# Nanobody variants against a Corynebacterium macginleyi CAP domain-containing protein

The starting design was a nanobody (VHH) modeled against a CAP domain-containing protein from Corynebacterium macginleyi. Every structure and outcome here came from prediction, not from measurement.

Target sequence: MKPDVVRAQSVLAAVNEARAGQGLNPVTENPDLNAIAQEWAEYLVEIGDLQHRSNHWEAYPDGVPGGGENLLQAWADFSAAKLVDMWMNSPNHRKKLLDPDAKTVGTGIAVGADGELFAVQNFGR

Starting nanobody: QVQLQESGGGLVQAGGSLRLSCAVSGSISSLYAFGWYRQAPGKQREFVASILTDGRTYYRDSVKGRFTISRDNAKNTVYLQMNSLKPEDTAVYYCNAKPVRFADDPGRDDYWGQGTQVTVSS

Numbering ran sequentially along each chain, not by an antibody scheme. In the binder's CDR3, Arg101 paired with target Asp49 and Gln73, Phe102 nestled among target Leu72, Met86, Trp87, Ser90 and His93, and Asp104 reached target His52, His93 and Lys96. Binder Tyr32, Ala33, Leu52 and Lys98 gathered around target Trp75. CDR2 met the target loops carrying Asp77 and Asp114.

1. Logged Lys98Val/Asp104Arg. Predicted affinity for the target worsened sharply relative to the starting design, which remained the parent. Binder Lys98 had rested on target Trp75, while Asp104 had hydrogen-bonded to target His52 and formed a salt bridge with Lys96. The variant could not be placed reliably. Reversing a charge beside a target lysine was a plausible cost, but the edits were not separated.

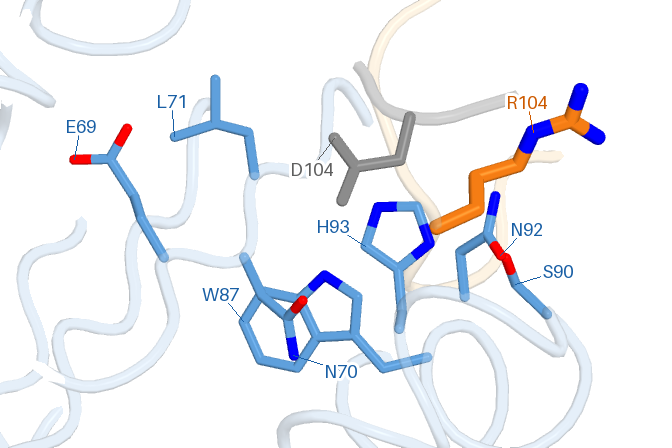
Asp104Arg overlaid on the parent's pose near target Asn92 and His93, with the old side chain gray, the new one orange and target residues blue. Each close-up shows one of several predicted models, with close polar atoms joined by dashes; the text follows the consensus of the predictions, so the two can differ.

2. The Leu52Phe/Arg101Tyr variant was built from the parent and predicted to be much the weaker binder. Binder Leu52 had lain against target Trp75, Ala76 and Asp77, and Arg101 had supplied the salt bridge to target Asp49. No dependable binding arrangement emerged. Tyrosine could not replace the positive charge, and phenylalanine may have crowded the leucine's site.

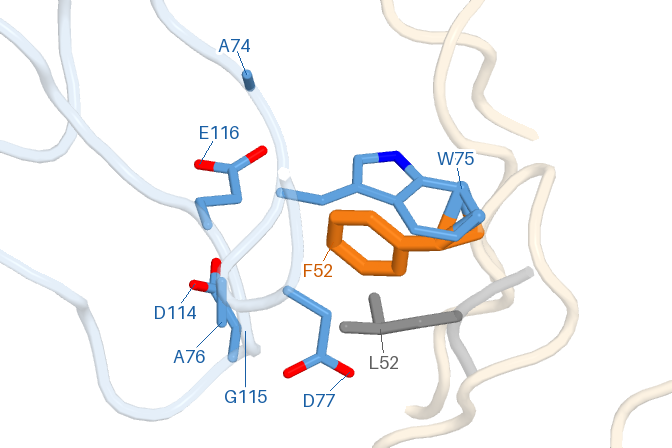
Leu52Phe beside target Trp75, Ala76 and Asp77.

3. The Ile28Thr/Ser30Gly/Tyr58Phe variant was compared with the parent, and its predicted binding was judged better. Binder positions 28 and 30 had no lasting target contact before or after. Phe58, lacking only tyrosine's hydroxyl, still covered target Ala113, Asp114 and Gly115. Elsewhere, binder Val100 gained contact with target Ala74, and Asp105 gained hydrogen bonds to target Asn92 and His93. This suggested an indirect settling of CDR3, attributable to no single edit. The variant became the parent.

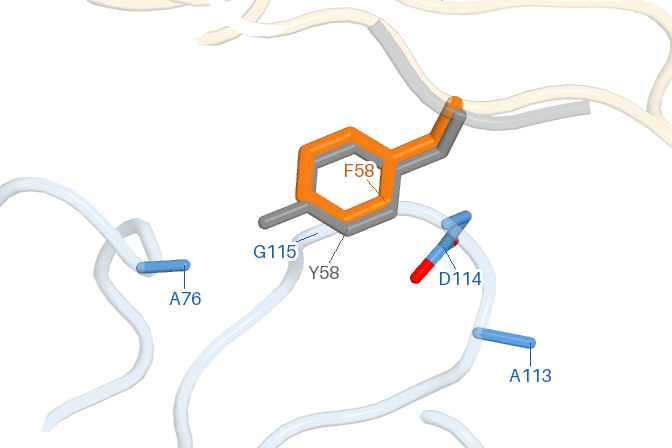
Tyr58Phe beside target Ala113, Asp114 and Gly115.

4. On this prediction, Arg56Lys/Asp104Tyr would make binding weaker. Binder Lys56 lost the arginine's contact with target Asp77. Tyr104 still leaned on target His52 but gave up the hydrogen bonds to His52 and Asn92 and the salt bridge to Lys96. Neighboring binder Asp105 also let go of target Ser90, Asn92 and His93, so the neutral ring probably disturbed a shared polar network. The parent was kept.

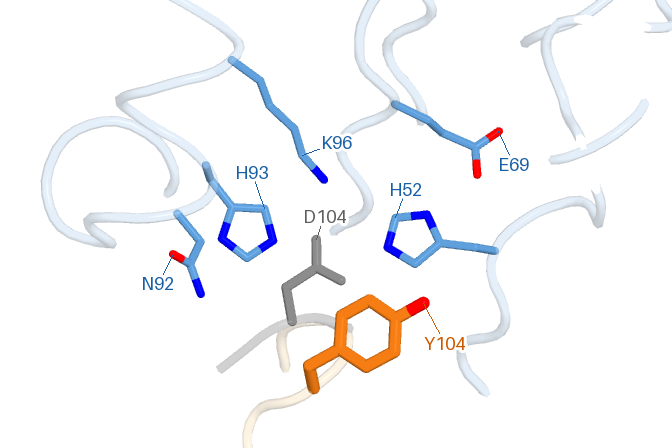
Asp104Tyr near target His52, Asn92 and Lys96.

5. When Arg56Lys/Phe58His/Phe102Gln was modeled, the complex was greatly destabilized. Binder Gln102 hydrogen-bonded to target His93 and the Met86 backbone but lost the ring's contacts with Trp87 and Ser90, apparently a poor trade in a largely hydrophobic pocket. Binder His58 no longer reached target Ala113. Target Asp77 lost both its contact with binder position 56 and its hydrogen bonds to the Thr53 and Asp54 backbones. None of the edits was retained.

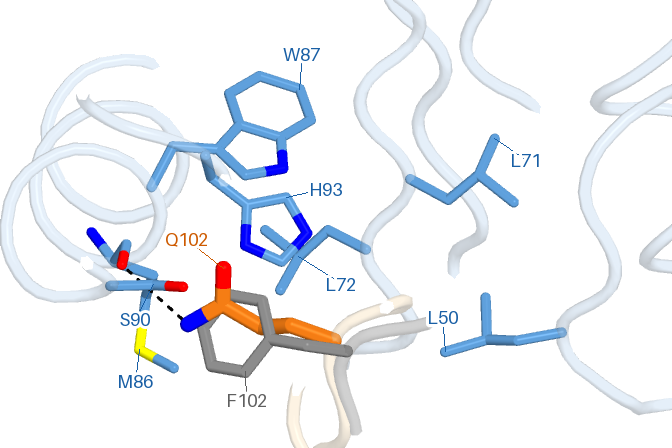
Phe102Gln among target Leu72, Met86, Trp87 and His93.

6. For Arg56Ser/Gly107Arg, the computed consequence was improved binding. Binder Gly107 had made no persistent contact, whereas Arg107 formed a salt bridge with target Asp49, already the partner of binder Arg101. Ser56 gave up target Asp77, and binder Asp105 lost its hydrogen bond to target His93, so neither contact appeared essential. The added charge pair was the likeliest benefit, though it was not tested alone. Both edits were carried into the new parent.

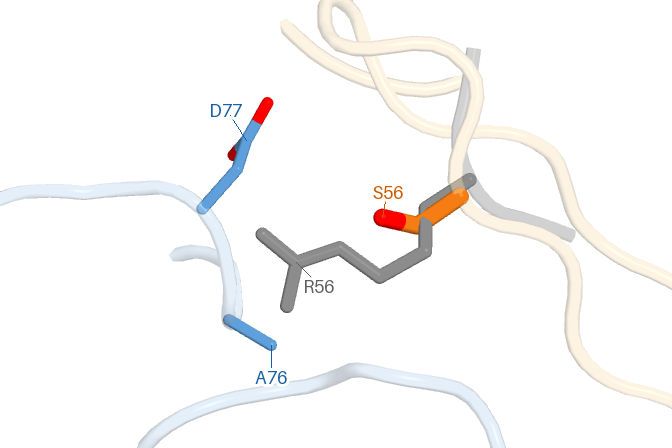
Arg56Ser near target Ala76 and Asp77.

7. Logged Phe58Tyr/Lys98Thr. Predicted affinity fell steeply, and the parent stood. Binder Tyr58 kept target Asp114 and Gly115 but lost Ala113. Thr98 still touched target Trp75, although the backbone hydrogen bond from binder Pro99 to that residue disappeared. Since the starting design had accommodated Tyr58, suspicion fell more on the short, branched threonine, but these modest contact changes did not fully explain the drop.

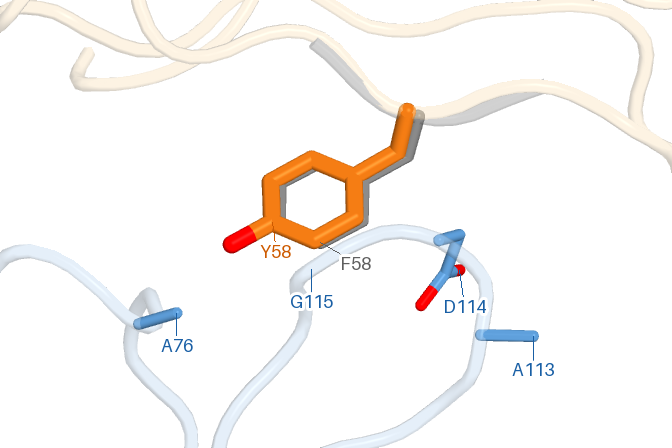
Phe58Tyr beside target Ala113, Asp114 and Gly115.

8. Built from the same parent, Phe58Asn/Asp105Thr was expected to be a far weaker binder. Binder Phe58 had covered target Ala113 through Gly115, and Asp105 had hydrogen-bonded to target Ser90 and Asn92. The variant's placement was too uncertain to assign new contacts. Removing both the ring and the carboxylate may have loosened separate parts of the interface at once.

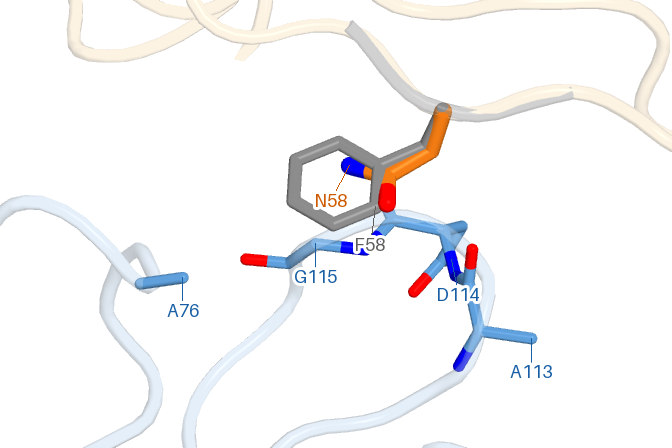
Phe58Asn overlaid on the parent's pose near target Ala113, Asp114 and Gly115.

9. Leu52His/Ala103Phe/Asp105Asn was assessed against the parent, and its modeled binding was judged much worse. Binder Ala103 had fitted against target His52 and Leu71, where a phenyl ring may have lacked room. The other edits put a more polar group beside target Trp75 and removed a charge beside target Ser90 and Asn92. Without a trustworthy model of the complex, the cause stayed unresolved.

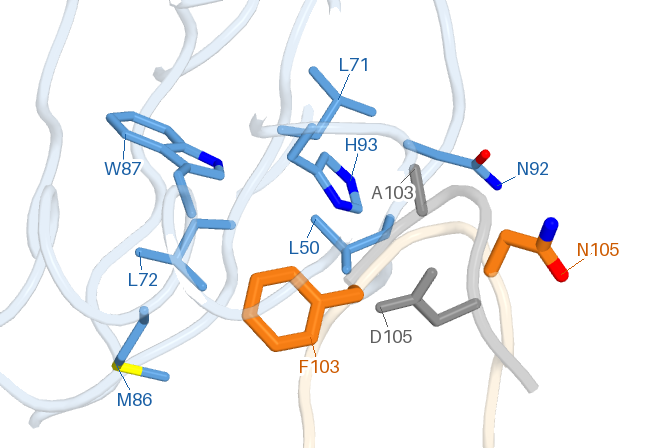
Ala103Phe and Asp105Asn near target Leu71, Asn92 and His93.

10. By prediction, Phe58Leu/Pro99Asp/Phe102Trp would weaken binding greatly. In the parent, binder Phe58 had lain along target Ala113 through Gly115, the Pro99 backbone had bonded to target Trp75, and Phe102 had occupied the pocket by target Trp87. The variant found no convincing orientation. Losing proline's rigidity or enlarging the pocket residue could have upset CDR3.

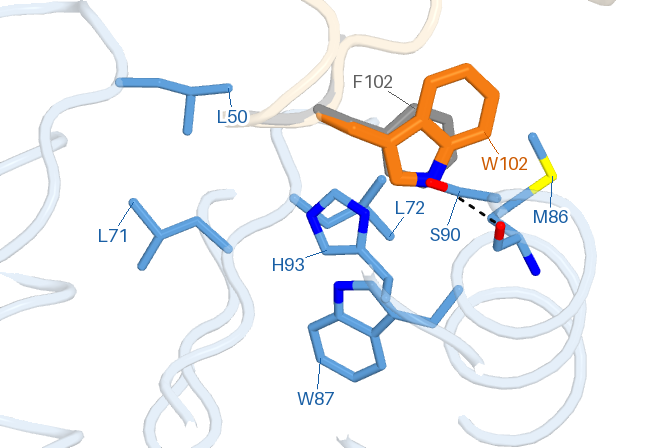
Phe102Trp among target Leu72, Met86, Trp87 and His93.

11. Modeling Tyr32Glu/Ala103Ser left the complex strongly destabilized. Binder Glu32 kept contact with target Trp75 and Phe78 and added a salt bridge to Lys82, while Ser103 added hydrogen bonds to target His52 and His93. However, binder Asp104 shifted from target His52 to His93, and Pro99 lost its bond to target Trp75. The new polar contacts may not have repaid these losses and the cost of shedding water.

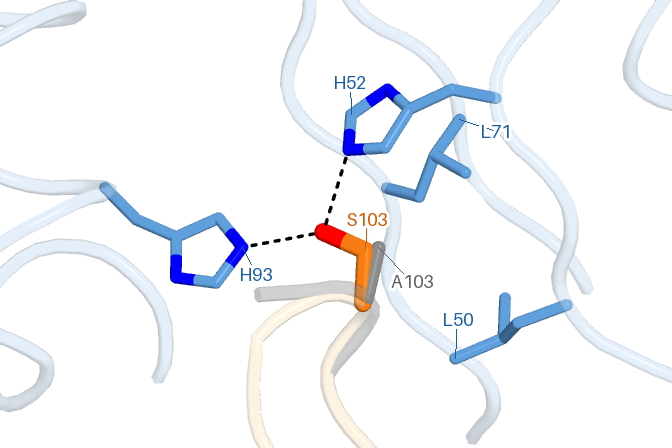
Ala103Ser beside target His52, Leu71 and His93.

12. With Asp104Ser/Arg107Lys, computed binding worsened. Binder Ser104 only grazed target His93, where aspartate had engaged His52, Asn92 and Lys96, and binder Asp105 lost its bonds to target Ser90 and Asn92. Lys107 kept a positive charge but not the bridge to target Asp49, suggesting that arginine's reach or broad charged tip mattered.

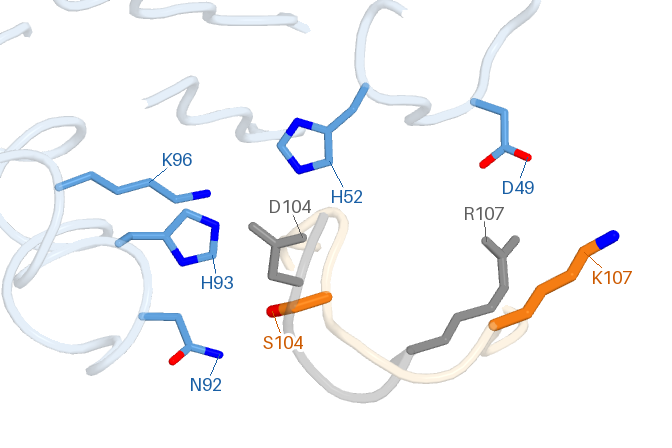
Asp104Ser and Arg107Lys near target Asp49, His52, His93 and Lys96.

13. Logged Ser50Gly/Asp54Tyr/Phe58Gln. Expected affinity worsened greatly. Binder Ser50 had hydrogen-bonded to the backbone of target Asp114, and Phe58 had covered the same loop. Binder Asp54 had bonded through its backbone to target Asp77 despite their like charges. The variant could not be positioned with confidence. Any relief of that repulsion was perhaps outweighed by losing the hydroxyl and ring at target Asp114.

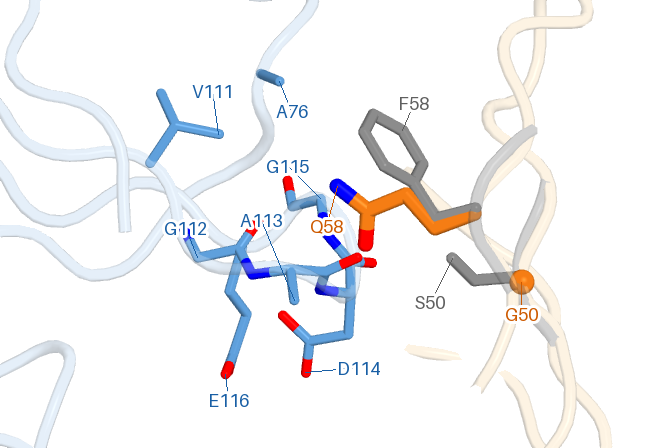
Phe58Gln and Ser50Gly overlaid on the parent's pose near target Ala113, Asp114 and Gly115.

14. The Tyr32Leu/Asp104Glu variant came out as a weaker predicted binder than its parent. Binder Leu32 merely brushed target Trp75, whereas tyrosine had lain against both Trp75 and Phe78. Glu104 hydrogen-bonded to target His52 and His93 but lost Asn92 and Lys96, so charge alone seemed insufficient. Elsewhere, new contacts with target Glu116 and Leu50 came with losses at Ala113, Trp75 and Ser90.

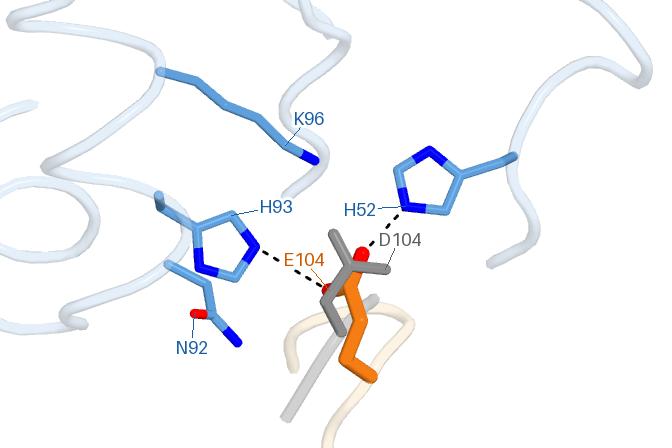
Asp104Glu among target His52, Asn92, His93 and Lys96.

15. Arg101His/Asp105Thr was weighed against the parent, and its predicted binding was judged far worse. Binder His101 touched target Leu50 and Gln73 but lacked arginine's salt bridge to Asp49 and hydrogen bonds to Gln73. Thr105 lost hold of target Ser90 and Asn92, and other contacts with target Ala113, Trp75 and Asn92 also went. Neither replacement seemed able to sustain CDR3's polar anchoring.

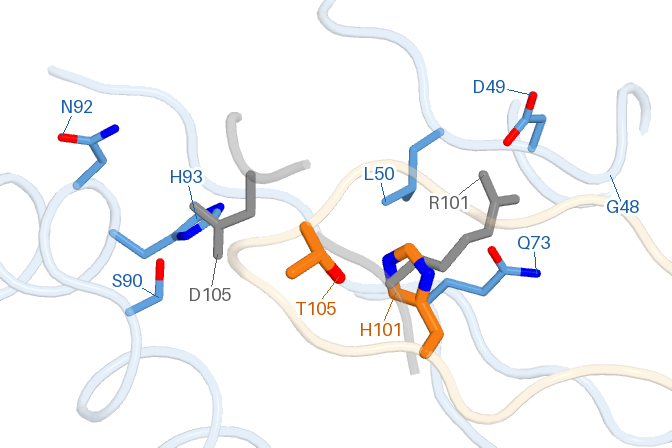
Arg101His and Asp105Thr near target Asp49, Gln73, Ser90 and Asn92.

16. On this prediction, Leu52Thr/Arg101Tyr/Phe102Trp would make binding much weaker. Binder Tyr101 kept the backbone pairing with target Gln73 but lost the side-chain bond to it and the bridge to Asp49. Trp102 bonded to the target Met86 backbone but lost Trp87, and binder Thr52 traded target Ala76 for a hydrogen bond to Asp77. Other contacts shifted too, with binder Tyr32 leaving target Trp75 and Lys98 pairing with target Glu116. The new interactions apparently could not replace the old.

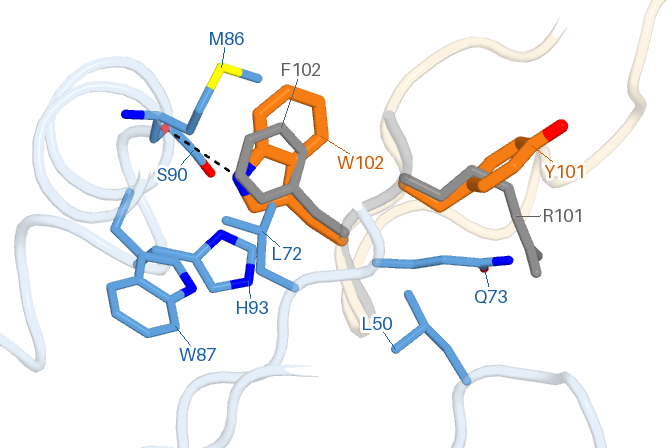
Phe102Trp and Arg101Tyr near target Gln73, Met86 and Trp87.

The best design was variant 6, carrying Ile28Thr/Ser30Gly/Arg56Ser/Tyr58Phe/Gly107Arg. It had a confidently modeled interface and was predicted to bind better than the start.

Final nanobody: QVQLQESGGGLVQAGGSLRLSCAVSGSTSGLYAFGWYRQAPGKQREFVASILTDGSTFYRDSVKGRFTISRDNAKNTVYLQMNSLKPEDTAVYYCNAKPVRFADDPRRDDYWGQGTQVTVSS

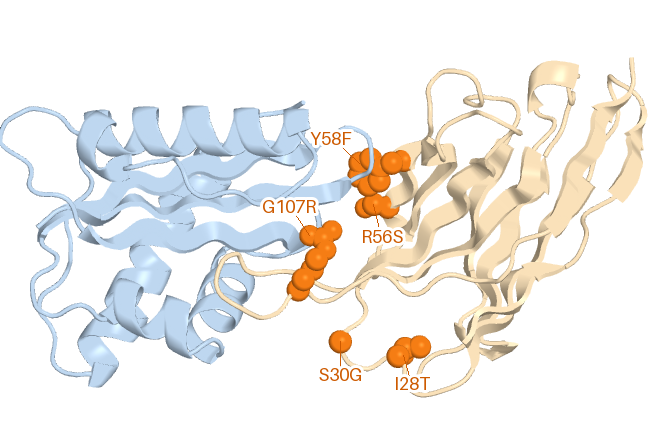
The final complex, with the target pale blue, the binder pale orange and side chains differing from the start as orange spheres.

Because edits always came in groups, preferences at single positions remained inferences. The predictions favored a CDR3 with Phe102 in the pocket at target Leu72, Met86 and Trp87, and a small, nonpolar Ala103 beside it. Around these, they favored arginines at binder 101 and 107 facing target Asp49, and aspartates at 104 and 105 engaging target His52, Ser90, Asn92 and Lys96. They also favored keeping binder Tyr32, Leu52, Lys98 and Pro99 around target Trp75, with Ser50 and a phenyl ring at 58 against the target's Asp114 loop. Binder positions 28, 30 and 56 accepted smaller residues.

The predictions disfavored variants that removed those CDR3 charges, enlarged closely fitted side chains or made hydrophobic contacts polar, even when new hydrogen bonds appeared. The charge-preserving Asp104Glu and Arg107Lys also lost their modeled salt bridges, suggesting that this target called for matching length and shape as well as charge.